Nanobody design against a bilaterian MI domain-containing protein

The target is an MI domain-containing protein from Bilateria.

Target sequence: MFITTNVHVPQKNTEPIILEYLEHGDTGEAILAFDEIPFGSKRFMIPVIAVEIAMDHKPSHREMTSVLVSDLYGRVVTQKDIGRAFDMLLKNLSDLILDTPDAPTVLGNFIARAIADDCLPPKFVQSYKDKVECDHAR

Starting nanobody (numbered sequentially, not by an antibody scheme): QVQLVESGGGLVQAGGSLRLSCAASGSILDFLYFGWYRQAPGKERELVAAIFPLVSTTYYADSVKGRFTISRDNAKNTVYLQMNSLKPEDTAVYYCAAQGIITGKQYWGQGTQVTVSS

All structures and binding effects here are model predictions, and experiments might show something different.

Trial 1 is L54D, in CDR2, where the binder's Leu54 rests against target Tyr128 and Lys129. The predicted effect is negative. The variant has no reliable placement on the target, probably because a short, charged aspartate cannot replace leucine's nonpolar contact, even with a lysine nearby.

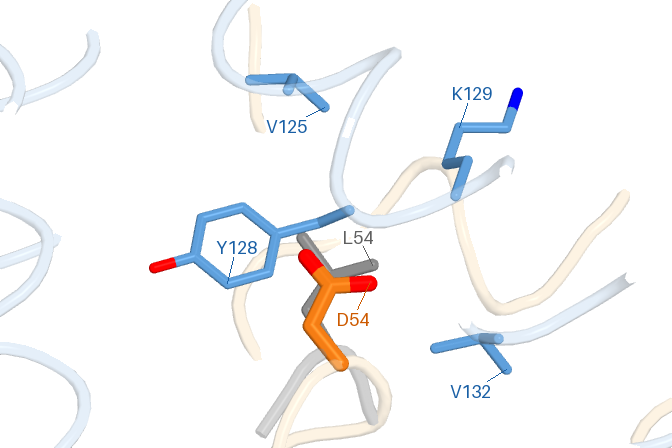
L54D overlaid on the earlier design's pose, with the old side chain gray, the new one orange, and target Val125, Tyr128, Lys129 and Val132 blue. Here and below, any dashes link polar atoms that lie close in one sampled model; the discussion ignores those that don't recur across predictions.

Trial 2 makes G104H in CDR3, at a glycine that only grazes target Asn109 and Ala112. This variant is expected to be a weaker binder. Its position on the target is uncertain. There may be too little room for a ring beside the target helix, or the loop may need glycine's flexibility.

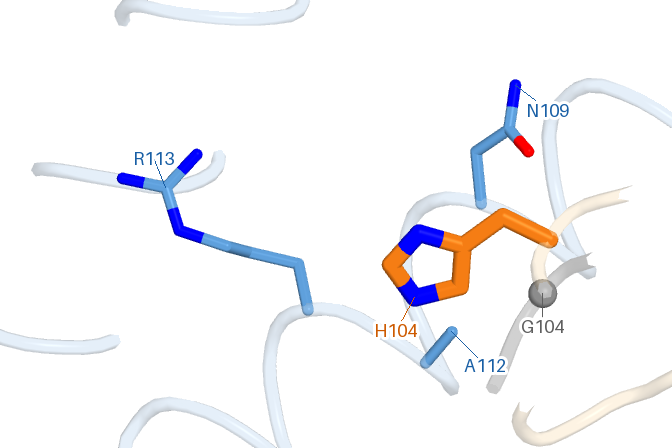
G104H with target Asn109, Ala112 and Arg113.

Trial 3, L29S, changes a CDR1 leucine that lies against target Lys129, Val132 and Glu133. The mutation has a negative predicted effect. No dependable binding arrangement emerges, and serine is plausibly too small and polar to cover this patch.

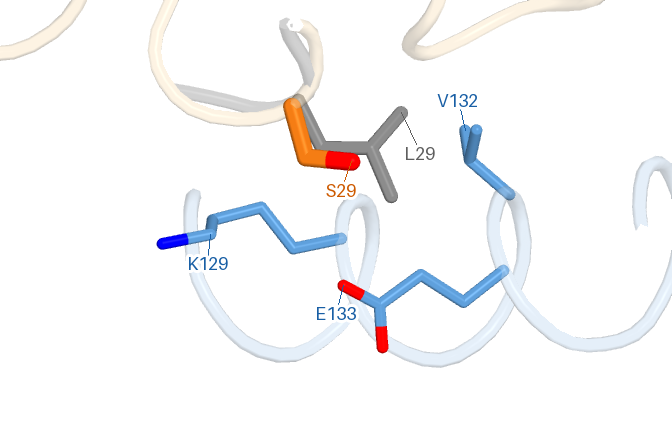
L29S with target Lys129, Val132 and Glu133.

Trial 4 is I101V in CDR3, where the binder's Ile101 contacts target Val125. A stronger binder is expected, and the variant becomes the working design. Valine keeps the Val125 contact with one carbon fewer, and binder Val55 picks up a contact with target Tyr128. The smaller side chain may let the nanobody sit more comfortably against the helices.

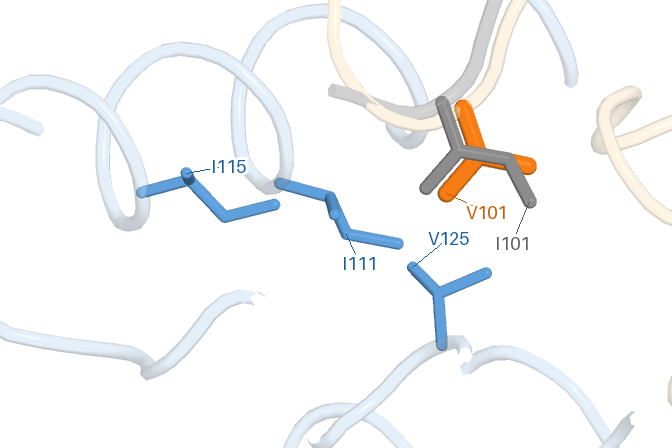
I101V with target Ile111, Ile115 and Val125.

Trial 5 introduces Y33W in CDR1. The binder's Tyr33 leans on target Pro104 and hydrogen-bonds to target Thr105. The predicted effect is strongly positive, and the mutation joins I101V in the working design. Trp33 still lies against Pro104 and now hydrogen-bonds to its backbone. The gain likely arises because the indole offers the proline a broad face while directing its NH at a backbone carbonyl, a more fixed partner than a side chain.

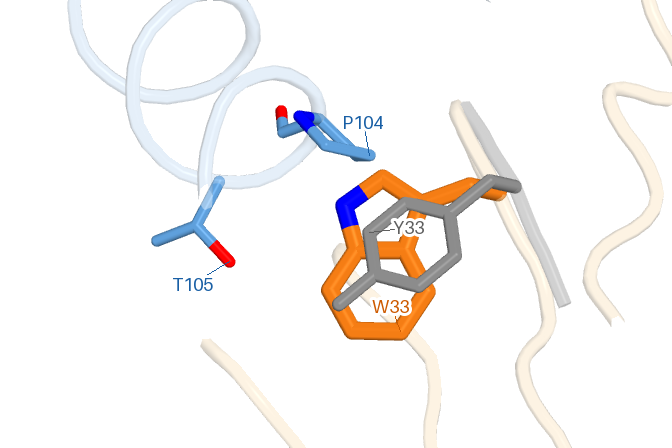
Y33W with target Pro104 and Thr105.

Trial 6 is L29M, at the CDR1 leucine that now touches target Lys129 and Val132. The predicted effect is positive, so the working design takes on this mutation too. Met29 contacts only Lys129, which leaves the gain without a clear explanation in the contacts. A flexible nonpolar chain may follow the lysine's hydrocarbon stem better than leucine does, while supplying surface that serine lacks.

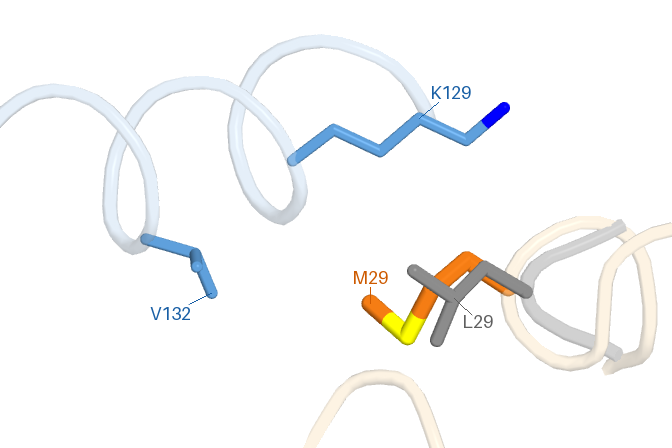
L29M with target Lys129 and Val132.

Trial 7, P53I, replaces a CDR2 proline that has no consistent contact with the target. The result is expected to be a weaker binder. Ile53 just brushes target Val132, and binder Gln99 gains a hydrogen bond to the backbone of target Thr105. These additions do not explain the loss. Proline may help hold the loop in shape for its neighbors.

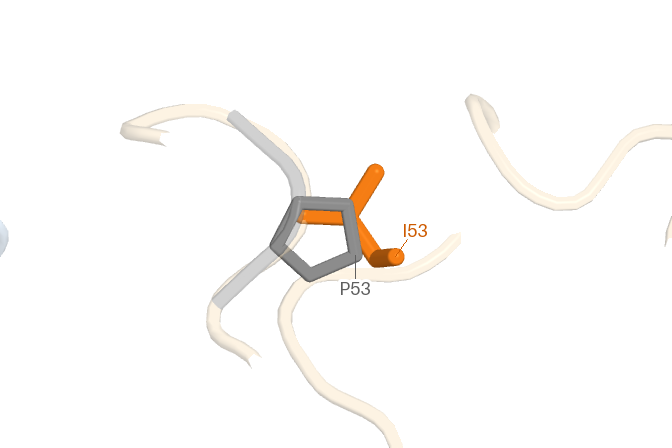
P53I, with no target residue close enough to be drawn.

Trial 8 makes F52L in CDR2, where the binder's Phe52 sits against target Leu93, Ile97 and Pro104. The predicted effect is large and negative. Leucine retains only Leu93, although binder Leu54 gains a contact with target Val125. The aromatic ring seems to span this hydrophobic patch in a way the smaller leucine cannot.

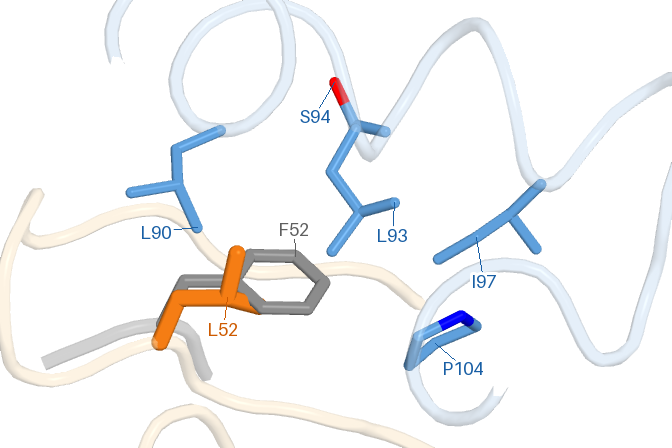
F52L with target Leu90, Leu93, Ser94, Ile97 and Pro104.

Trial 9 is K105Q, at a CDR3 lysine with no lasting target contact. The predicted effect is neutral, and the working design keeps the lysine. Glutamine does not engage the target either, which suggests that the charge here matters little to the interface.

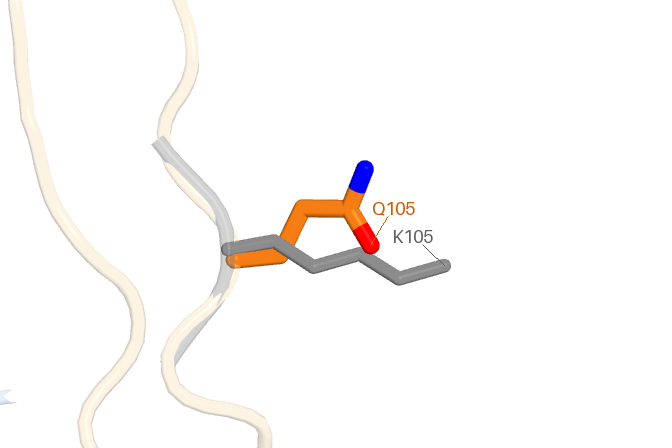
K105Q, with no target residue near enough to appear.

Trial 10 tests V55W in CDR2, where the binder's Val55 meets target Leu90 and Lys91. A much weaker binder is expected. Tryptophan contacts target Phe86, Asp87, Leu90, Ile111 and Phe124 and hydrogen-bonds to Asp87, but the nanobody shifts on the target. Binder Leu32 trades target Leu90 for Gly108, and binder Phe52 picks up Leu90. Target Lys129 loses both its contact with binder Met29 and its salt bridge to binder Asp30. The bulky ring apparently wins its local contacts at the expense of the wider interface.

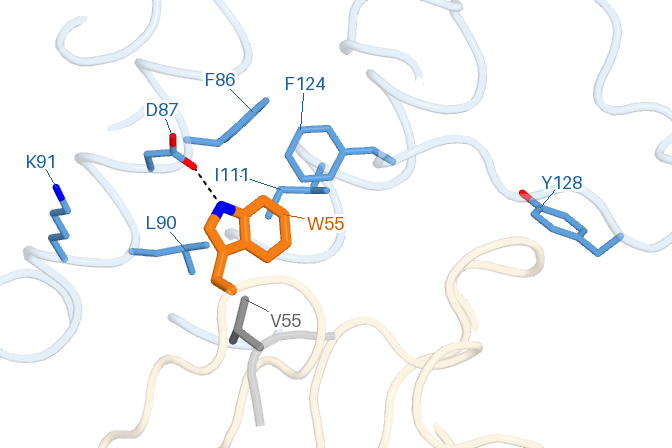
V55W with target Phe86, Asp87, Leu90, Lys91, Ile111, Phe124 and Tyr128.

Trial 11, V55I, changes the same binder valine beside target Leu90 and Lys91. The predicted effect is strongly negative. Isoleucine keeps both contacts and adds target Tyr128, while binder Leu54 gains target Val125, so the contacts do not account for the drop. The site may be too snug to take even one extra carbon without strain.

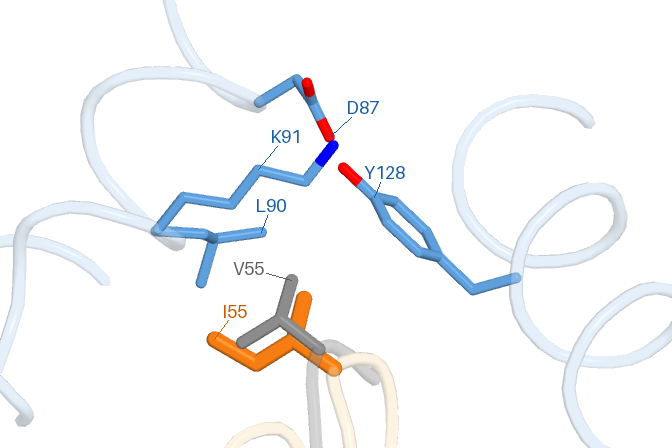
V55I with target Asp87, Leu90, Lys91 and Tyr128.

Trial 12 is Y59K, at a CDR2 tyrosine that covers target Ile97. This variant is expected to be a far weaker binder. It cannot be placed on the target with confidence. A mobile, charged lysine is probably a poor substitute for a flat ring over a nonpolar side chain.

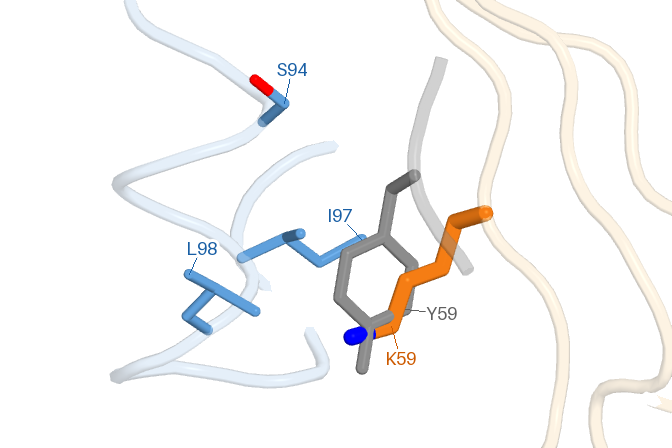
Y59K with target Ser94, Ile97 and Leu98.

Trial 13 makes F52I, replacing the binder ring that bridges target Leu93, Ile97 and Pro104. The mutation has a strongly negative predicted effect. No well-defined complex results. Taken with the leucine variant, this suggests that hydrophobicity alone is not enough and that the patch favors phenylalanine's reach and flat shape.

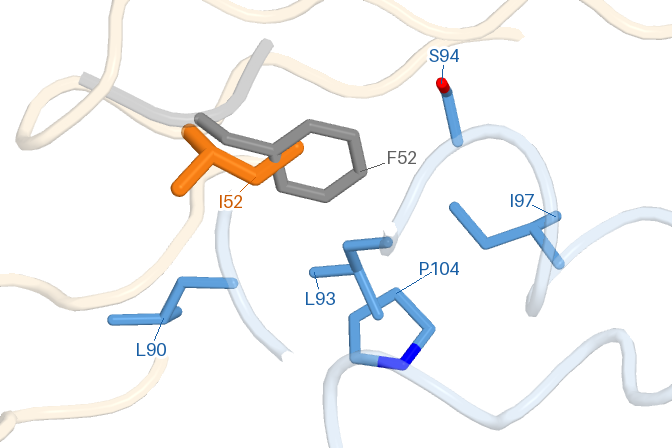
F52I with target Leu90, Leu93, Ser94, Ile97 and Pro104.

Trial 14 is V55D, at the binder valine touching target Leu90 and Lys91. The variant is expected to be a much weaker binder. Its binding geometry is unresolved. Aspartate is close to valine in size, so the likely cost is burying a charge against Leu90, perhaps with repulsion from nearby target Asp87.

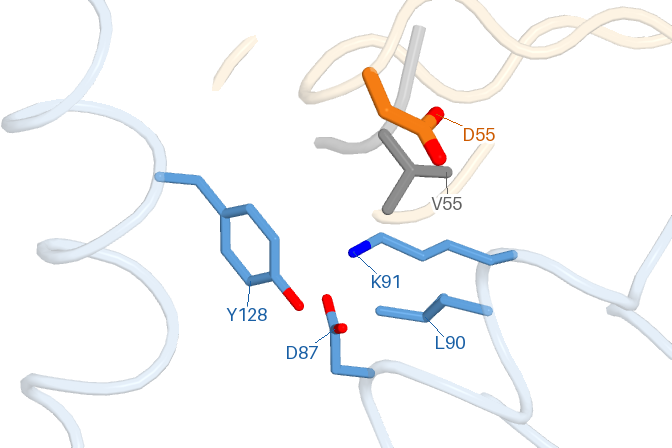
V55D overlaid on the earlier design's pose, with target Asp87, Leu90, Lys91 and Tyr128.

Trial 15, V101I, puts isoleucine in place of the CDR3 valine that contacts target Val125. The predicted effect is strongly negative, and valine stays. Isoleucine touches Val125 as well, so the explanation may lie in finer steric fit. This reversal agrees in direction with trial 4 but is larger, possibly because the interface is less forgiving once the binder carries Trp33 and Met29.

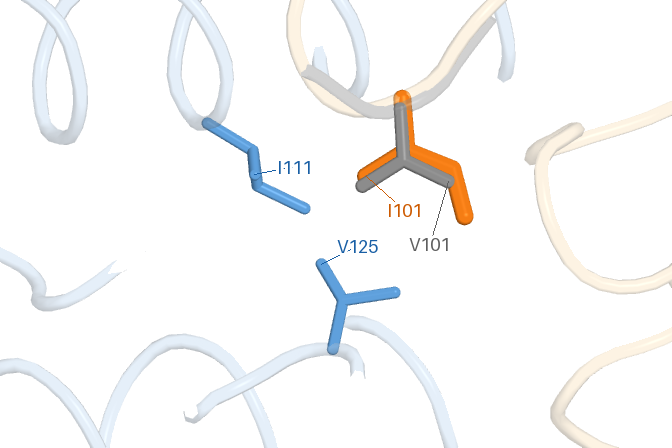
V101I with target Ile111 and Val125.

The best design overall is L29M+Y33W+I101V. It is expected to be a much stronger binder than the starting nanobody, and its interface is modelled with confidence.

Final sequence: QVQLVESGGGLVQAGGSLRLSCAASGSIMDFLWFGWYRQAPGKERELVAAIFPLVSTTYYADSVKGRFTISRDNAKNTVYLQMNSLKPEDTAVYYCAAQGVITGKQYWGQGTQVTVSS

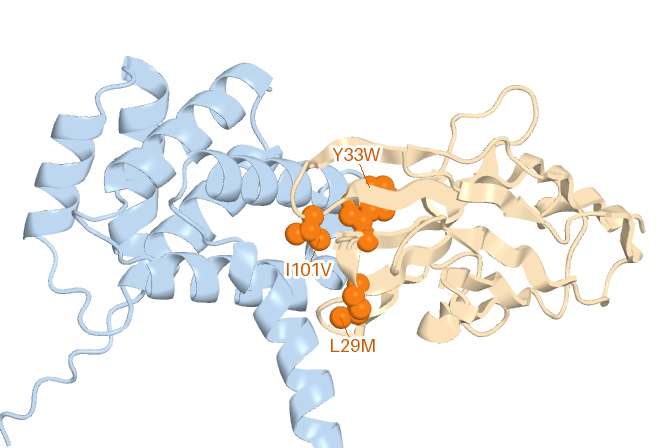
The whole final complex, with the target pale blue, the binder pale orange, and side chains that differ from the start as orange spheres.

The predictions favor a closely fitted, largely nonpolar surface against this target's helices, with aromatic rings at three binder positions. Trp33 lies on target Pro104 and bonds to its backbone, Phe52 spans target Leu93, Ile97 and Pro104, and Tyr59 covers target Ile97. Small nonpolar side chains are preferred at binder positions 55, against target Leu90 and Lys91, and 101, against target Val125, with valine the best of those tried at both. Longer nonpolar ones suit binder positions 29 and 54, as methionine on target Lys129 and leucine on target Tyr128.

The modelled interface also includes binder residues that no trial varies. Asp30 forms a salt bridge with target Lys129, Gln99 touches target Gly108 and hydrogen-bonds to target Asn109, Leu32 meets target Leu90 and Ile111, and Ile102 meets target Ile115.

On the binder, the predictions disfavor aspartate at 54 or 55, lysine at 59, serine at 29, aliphatic replacements for Phe52, and added bulk at 55 or 101, even where it brings more contacts. They also favor keeping the binder's Pro53 and Gly104, which make little or no contact but may preserve loop shape or clearance.